Q: What is the target, and where does the binder sit on it?

A: It is an acyl-CoA thioesterase from Betaproteobacteria. The binder, a nanobody, is modelled against a site formed mainly by two helical stretches, the loop joining them, and a helix near the C-terminus.

Q: Here is the target: MTDAQTGFESISGRHACEVQWGDCDPAGIIFYPTYFRWFDAATWAFFAAVGYGARRMRAEGLAMPLVSANCEFQRPAEQGDRCEVRSRIVRFGGKSFVVEHEVVREDGVVLARGSETRVWGKHIAGPGSPMKGQVIGEELKMLFQRRSG

And here is the starting nanobody: EVQLLESGGGEVQPGGSLRLSCAASGFTLSSWFSSWYRQAPGKQREWVSTIMTDGQIGYAESVKGRFTISRDNAKNTLYLQMSSLRAEDTAVYYCATHEVLLGSRVNREPEIYWGQGTLVTVKP

A model of the two together, with the target as the first chain:
């Protein structure tokens, strides 16, 4: 019998992005922090796609503060490049999770790869109150599990 | 118009059984994730069980082995069969449905719909 925890395989999230003039250095080449803004947006879009949109997160006092992020830059991008950030949950820890991202230009070229480590957080006493990491249970994990056909 | 209507609540003795129903209208249940939640007086609403579009099922640890979620697609109805009931199961039970948004062109908030709830009381 396969242990349910050993069988986890993430669905994929997709988030469309376009390099804007304001995302670039004076030469018109993407400025590297732009990728981190895209990763953040992609993670939020991914959670929204499985039912945890920003409004629900706020209503339930939930948050996903960033612990660390990294990015490997493979090819420069230019103003006007149309891209897609593809995301997967690499693993769930006890109170944290890791999201892996791949930035792909519309012609299929991979521009960057990276990841984010985040805490699954909950505000202790409502808005403005301190936040605490919470145990990640089956409710959340099952939403990201690749579905069998 | 989307509606969820729970029924089947009531009073029961410890160790007893009860079947909750959630009739859905205005959409097809099998196209969304469907869940049961419960809220005891003075406590936060807690997740009980979910059935996904492909039929995968999850349960909260506190109810595993005692509760069974199911869906009748022909009747567009979600069920929760509860057995071996305990005093701590006393709560208002809510059904909820969760829209699934897929793909890179999602630019709106997913919908979540809740029923009005049905009270389950397990006598001390």
């Amino acid at each position: 019998m396969t242990d349910a925890q050993t069988g986890f395989e993430s669905i994929s999230g997709r988030h469309a992005c376009e390099v804007q003039w304001g995302d670039c250095d004076p030469a018109g080449i993407i400025f590297y922090p732009t990728y981190f803004r895209w990763f953040d947006a992609a993670t939020w879009a991914f959670f929204a796609a499985v039912g945890y949109g920003a409004r629900r997160m706020r209503a339930e006092g939930l948050a996903m503060p960033l612990v660390s992020a990294n990015c490997e830059f493979q090819r420069p991008a230019e103003q006007g490049d149309r891209c897609e950030v593809r995301s997967r949950i690499v693993r769930f820890g006890g109170k944290s999770f890791v999201v892996e991202h791949e930035v792909v230009r519309e012609d299929g070229v991979v521009l960057a790869r990276g990841s984010e480590t985040r805490v699954w957080g909950k505000h202790i006493a409502g808005p403005g109150s301190p936040m605490k990491g919470q145990v990640i249970g089956e409710e959340l994990k099952m939403l990201f599990q690749r579905r069998s056909g | 118009e989307v509606q969820l209507l729970e029924s089947g609540g009531g009073e029961v003795q410890p160790g007893g059984s009860l079947r909750l129903s959630c009739a859905a209208s205005g959409f097809t249940l099998s196209s969304w994730f469907s869940s049961w939640y419960r809220q005891a007086p003075g406590k936060q609403r807690e997740w009980v069980s979910t059935i996904m579009t492909d039929g995968q099922i999850g349960y909260a640890e506190s109810v595993k082995g005692r509760f069974t979620i199911s869906r009748d697609n022909a009747k567009n109805t979600l069920y929760l069969q509860m057995s071996s009931l305990r005093a701590e199961d006393t709560a208002v039970y809510y059904c909820a449905t969760h829209e699934v948004l897929l793909g890179s062109r999602v630019n709106r908030e997913p919908e979540i719909y809740w029923g009005q709830g049905t009270l389950v009381t397990v006598k001390p």

How do they meet?

A: Numbering runs sequentially along each chain, not by an antibody scheme. The binder's CDR3 lies across target residues A48 to R56, while its CDR2 and nearby framework face target E138 to R147. Every structure and effect described here comes from computational prediction, not measurement.

Q: Does Q56N impair binding to the target?

A: No, it greatly improves predicted binding. In CDR2, Q56 only grazes target M142 and Q145 to S148, whereas the shorter asparagine settles against target R147. That fit seems to outweigh the loss of binder F33's contact with R147 and binder D54's hydrogen bond to the target backbone. This variant becomes the parent, the best design so far, on which the next step builds.

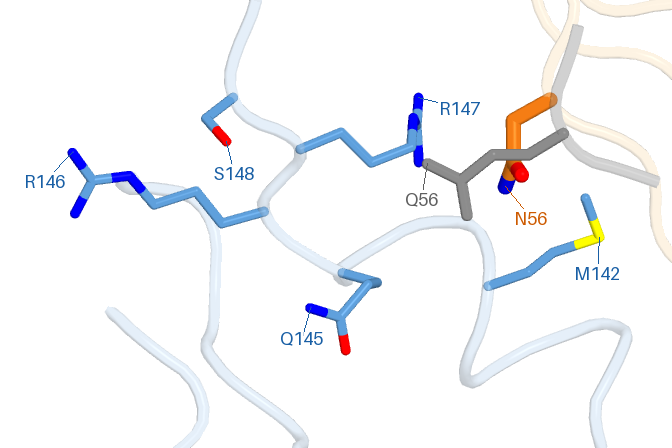
Q56N near target M142 and Q145 to S148, with the old side chain gray, the new one orange and target residues blue. The close-ups each come from a single predicted structure, whose polar contacts are dashed; the discussion ignores those that don't recur across predictions.

Q: Is E109S bad news for binding?

A: Yes, predicted binding suffers badly. E109 in CDR3 lies against target G53, A54 and R55 and hydrogen-bonds to the backbone of the last two. A carboxylate suits the exposed amides at the start of a helix, and serine is probably too short to substitute. The variant has no reliable pose, and the parent stays.

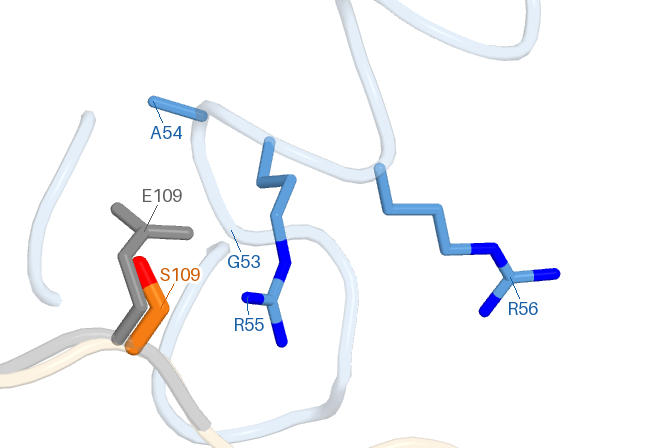
E109S beside target G53, A54, R55 and R56.

Q: Gain, loss or no change from E109S/P110A?

A: A predicted loss. In the parent, P110 rests on target A48 and G53. Both new side chains only skim that patch, and binder H98 loses its hydrogen bond to target R56. The contacts don't explain why the pair costs less than E109S alone.

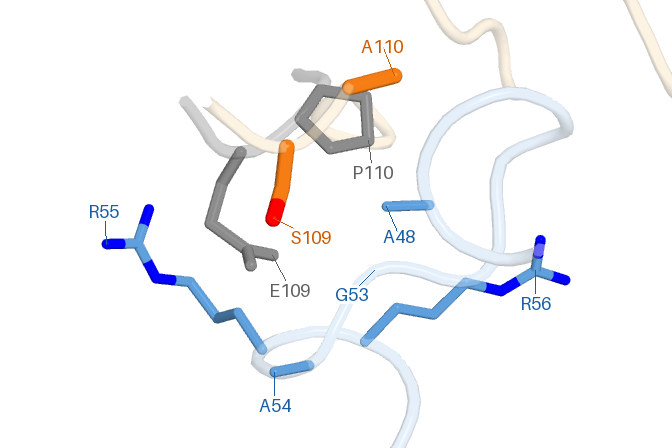
E109S/P110A with target A48 and G53 to R56.

Q: Does P110A alone weaken the interaction?

A: Yes, it sharply weakens the modelled interaction. Alanine just brushes target A48 and A49, binder H98 again loses its hydrogen bond, and binder E109 no longer rests against target R55. Proline's ring probably supplies both a packing surface and a rigid backbone that positions its neighbours.

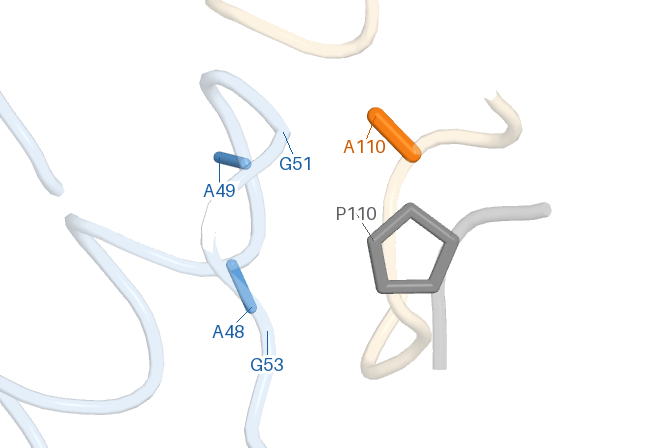
P110A with target A48, A49, G51 and G53.

Q: Is M52A an upgrade over the parent?

A: No, it's a predicted downgrade. M52 in CDR2 nestles against target M142, L143 and R147, while alanine hardly reaches M142. Binder W47 also loses its packing on M142, and binder K64 its salt bridge to target E138. New hydrogen bonds from binder D54 and N56 apparently cannot make up for this.

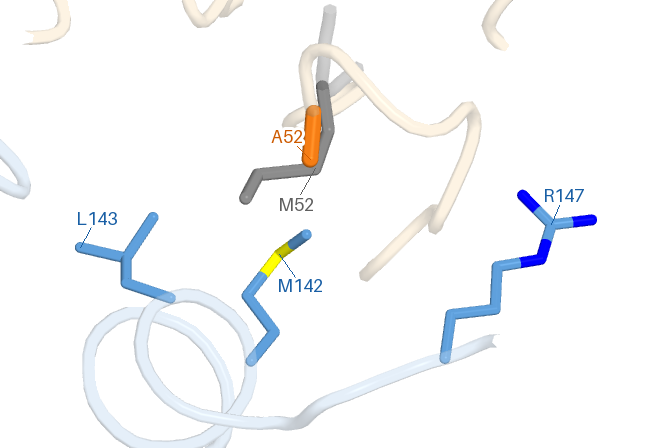
M52A facing target M142, L143 and R147.

Q: Does F33V impair binding?

A: No, it improves computed binding, and V33 joins the parent. F33 in CDR1 leans on target V50 and L143, whereas valine only grazes L143. CDR3's contacts shift: L102 gains target F46, E109 trades its contacts with target R55 for A48, and H98 loses its bond to target R56. The smaller residue may let the loop settle differently, but these mixed changes give no clear cause.

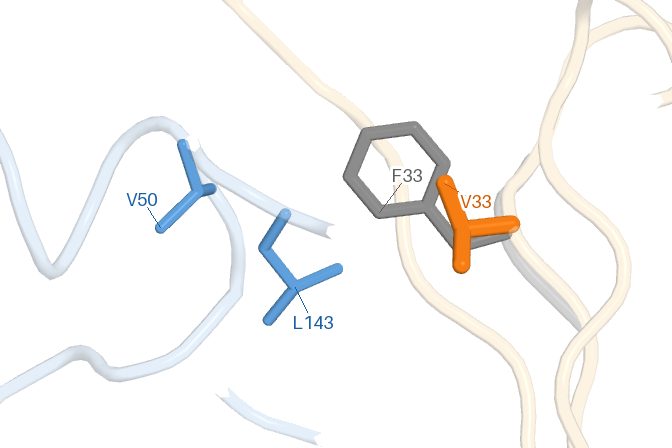
F33V beside target V50 and L143.

Q: Is H98N/R105T bad news for binding?

A: No, the prediction is neutral, so the parent stays. In CDR3, H98 rests on target G51, and asparagine keeps light contact with target V50, G51 and R56. Neither residue at binder position 105 holds a steady contact. Elsewhere, gains such as binder P110 meeting target G51 and G53 may offset losses such as binder L102 leaving target F46.

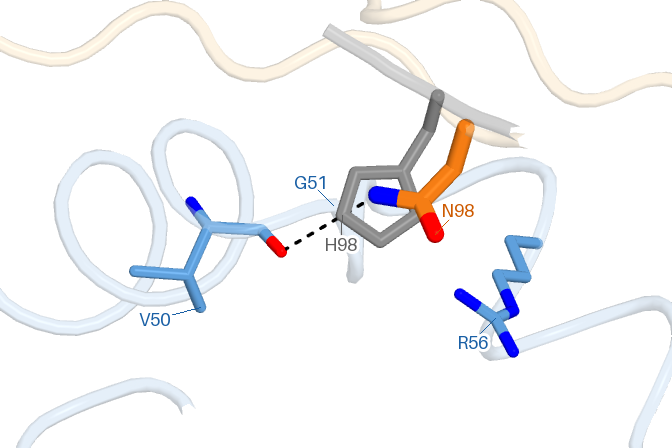
H98N with target V50, G51 and R56.

Q: Gain, loss or no change from Y59K/P110G?

A: A large predicted loss. Y59 in CDR2 brushes target E138 and P110 sits on target A48, but neither replacement keeps a steady contact, and the binder shifts. Flexible glycine in place of proline is a plausible cause given P110A, though this step cannot separate it from Y59K.

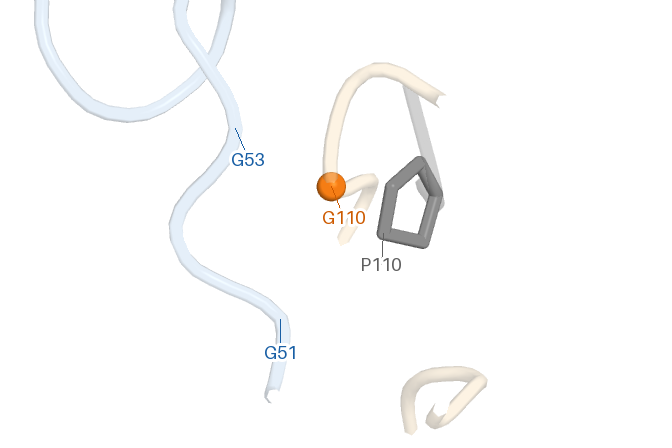
P110G near target G51 and G53, with the old binder laid onto the new pose.

Q: Does R105Y/E111D weaken the interaction?

A: No, the modelled interaction is essentially unaffected. Aspartate keeps the salt bridge that E111 in CDR3 makes with target R55, so either acid seems able to reach. Y105 adds packing against target A16, and binder E109 regains a hydrogen bond to the R55 backbone, yet there is no net benefit. Neither replacement is kept.

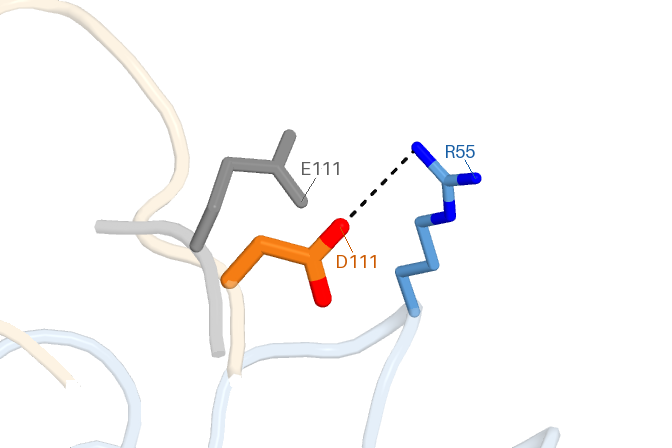
E111D beside target R55.

Q: Is G58L an upgrade over the parent?

A: No, it's a steep downgrade in predicted binding. G58 in CDR2 lies just within reach of target E138 and M142, and with leucine there the binder cannot be placed with confidence. Glycine probably leaves room for the target helix to approach.

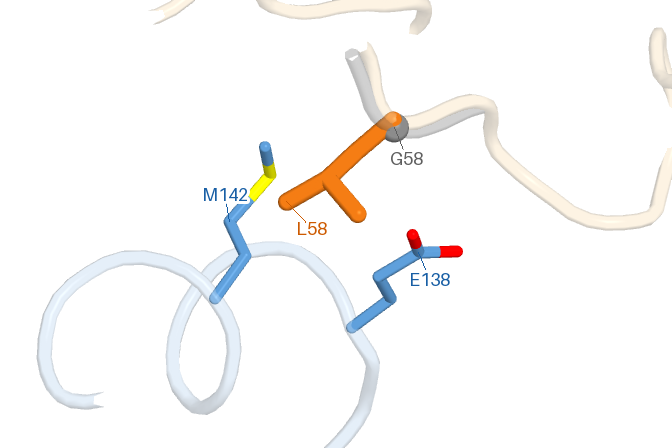
G58L laid onto the parent's pose, with target E138 and M142.

Q: Does L102K/I112W impair binding?

A: No, predicted binding improves, and both CDR3 replacements are carried forward. I112 rests on target R56; tryptophan keeps that contact, also covers target G51 and hydrogen-bonds to its backbone. K102 gives up leucine's packing on target I11 and F46. Binder E109 regains its hold on target R55, while binder Y37 and E111 lose their bonds to target R56 and R55, respectively. An indole suits this spot, with a flat face for arginine and an NH for a carbonyl, but neither replacement is tested alone.

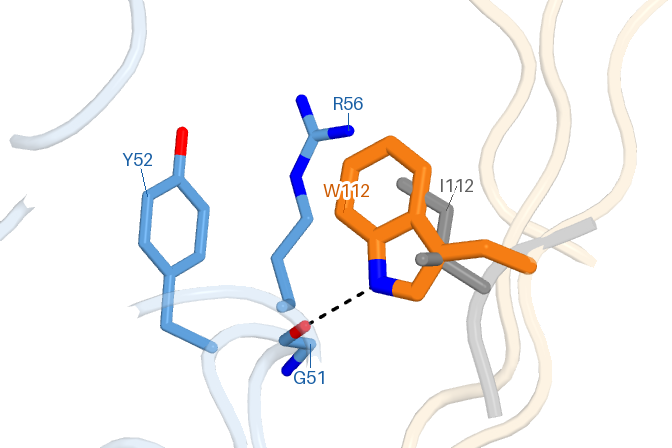
I112W with target G51, Y52 and R56.

Q: Is M52Y bad news for binding?

A: Yes, computed binding suffers heavily. The parent's methionine fits against target M142 and L143, and the tyrosine variant finds no dependable pose. Together with M52A, this suggests that the patch needs a flexible nonpolar chain, longer than alanine and slimmer than an aromatic ring.

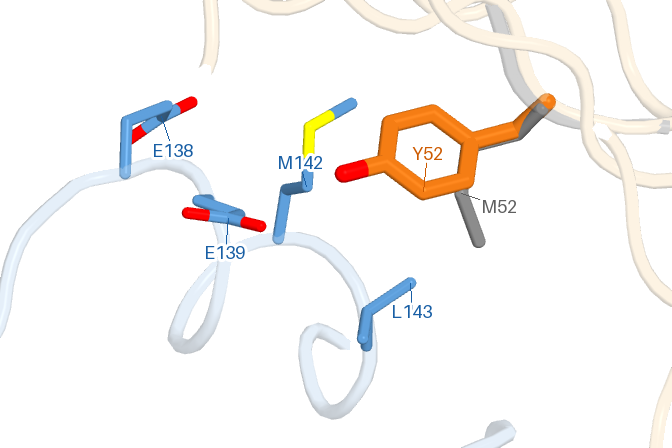
M52Y laid onto the parent's pose, with target E138, E139, M142 and L143.

Q: Gain, loss or no change from H98S?

A: A large predicted loss. Serine gives up histidine's contact with target G51, and binder P110 comes away from target G51 and G53. New contacts from binder Y37, V100 and E111 do not compensate. Since asparagine is tolerated alongside R105T in an earlier parent, serine may simply be too small to support the loop.

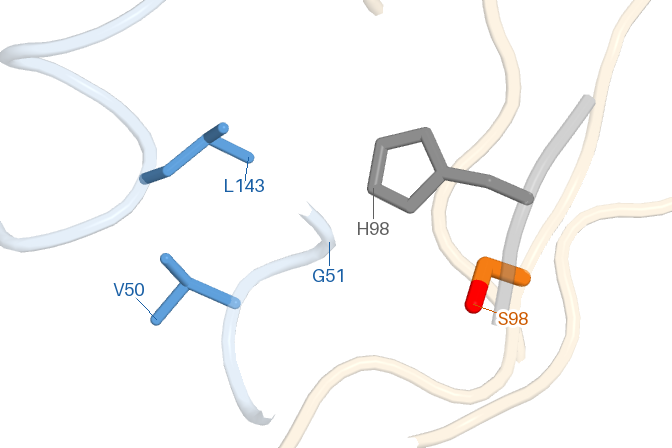
H98S with target V50, G51 and L143.

Q: Does G58M weaken the interaction?

A: Yes, the expected interaction is far weaker, with no trustworthy pose. Methionine is more pliable than leucine, yet it too fares poorly where glycine skims target E138 and M142. That supports the inference that space is tight here.

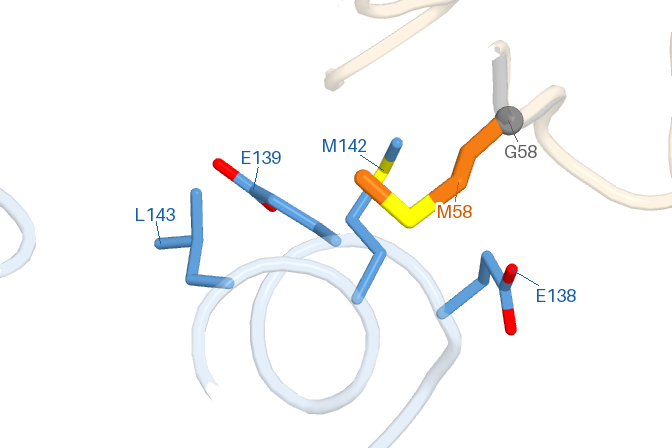
G58M laid onto the parent's pose, with target E138, E139, M142 and L143.

Q: Is E109W/W112D an upgrade over the parent?

A: No, it's a major predicted downgrade, and no convincing pose emerges. The parent's E109 hydrogen-bonds to the backbone of target A54, R55 and R56, an arrangement tryptophan is unlikely to copy. Aspartate, in turn, lacks the broad ring that W112 lays over target G51 and R56. Either replacement or both could be responsible.

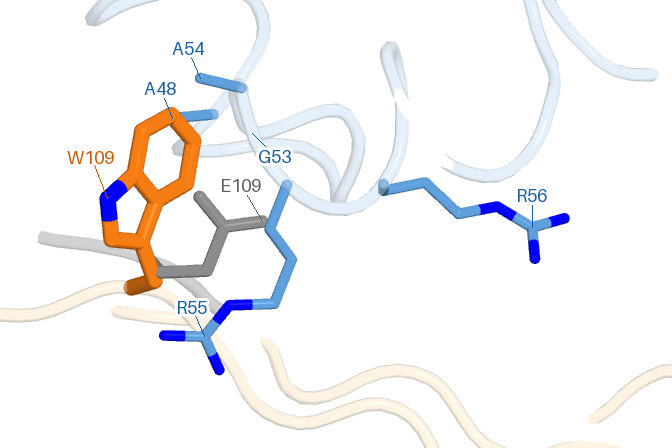
E109W laid onto the parent's pose, with target A48 and G53 to R56.

Q: Does E99T impair binding?

A: Yes, predicted binding is impaired. E99 in CDR3 only brushes target A49, V50 and G51, and threonine has no steady contact. Binder Y37 and L101 actually gain contacts, with target R56 and A48 respectively, so the contacts don't account for the drop.

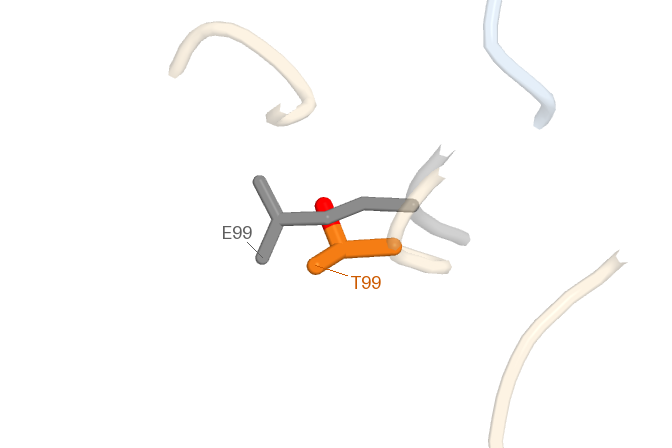
E99T, with no target residue close enough to be drawn.

Q: Is E99L bad news for binding?

A: Yes, modelled binding suffers greatly. Leucine just grazes target A49, and binder P110 loses its packing on target G51 and G53, although binder Y37 and V100 gain contacts. Both replacements at position 99 suggest that glutamate helps indirectly, perhaps by maintaining the shape of CDR3.

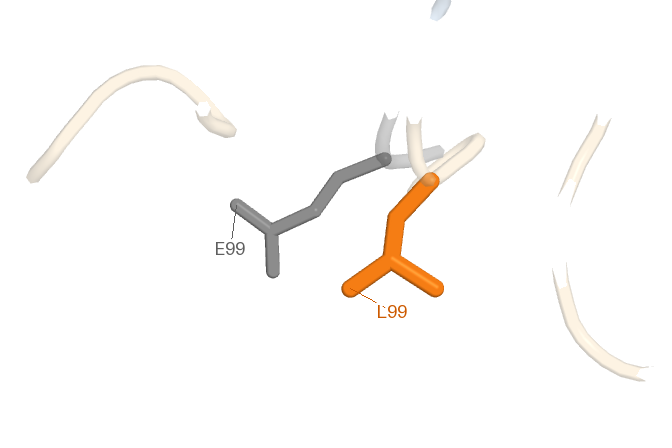
E99L, with no target residue near enough to show.

Q: Gain, loss or no change from D54R?

A: A large predicted loss. D54 in CDR2 forms a salt bridge with target R147, and the arginine variant has no reliable pose. Reversing the charge probably turns attraction into repulsion, and it adds bulk as well.

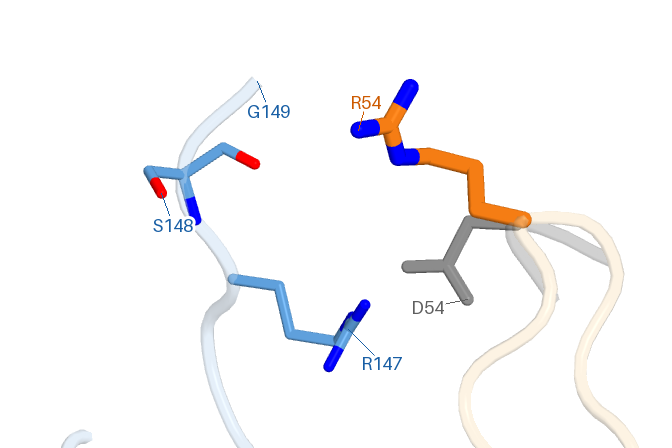
D54R laid onto the parent's pose, with target R147, S148 and G149.

Q: Which design ranks highest overall?

A: The one carrying F33V/Q56N/L102K/I112W, which is predicted to bind far better than the start and has a confidently modelled interface. Its sequence is: EVQLLESGGGEVQPGGSLRLSCAASGFTLSSWVSSWYRQAPGKQREWVSTIMTDGNIGYAESVKGRFTISRDNAKNTLYLQMSSLRAEDTAVYYCATHEVLKGSRVNREPEWYWGQGTLVTVKP

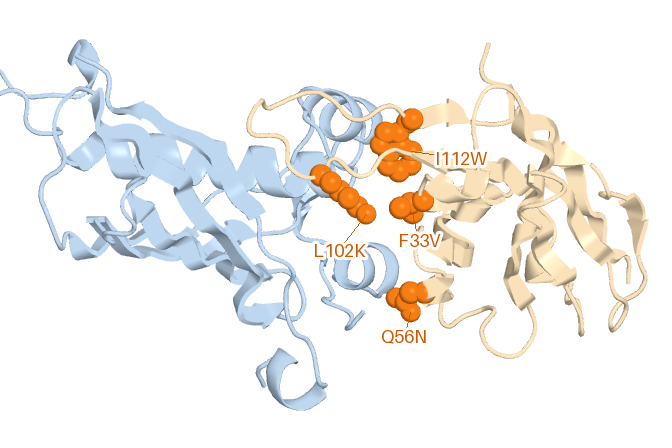
The whole final complex, with the target pale blue, the binder pale orange and side chains that differ from the start as orange spheres.

Q: So what does this target want from a binder?

A: Along target A48 to R56, the predictions favor a CDR3 with glutamate at 109 to bond with the target backbone, proline at 110 to fit against the loop, and histidine or possibly asparagine at 98. They also favor tryptophan at 112, seen only together with lysine at 102, and glutamate at 99 despite its slight contact.

Along target E138 to R147, they favor a CDR2 with methionine at 52 for the nonpolar patch, and aspartate at 54 and asparagine at 56 for target R147. The binder's framework Y37 and W47 also meet this helix, though no step tests them, and valine ranks above phenylalanine at binder position 33.

The predictions disfavor a large side chain at binder position 58, arginine at 54, alanine or tyrosine at 52, and very small side chains at 98, 109 or 110. Binder positions 105 and 111 look more tolerant, though only acids are compared at 111.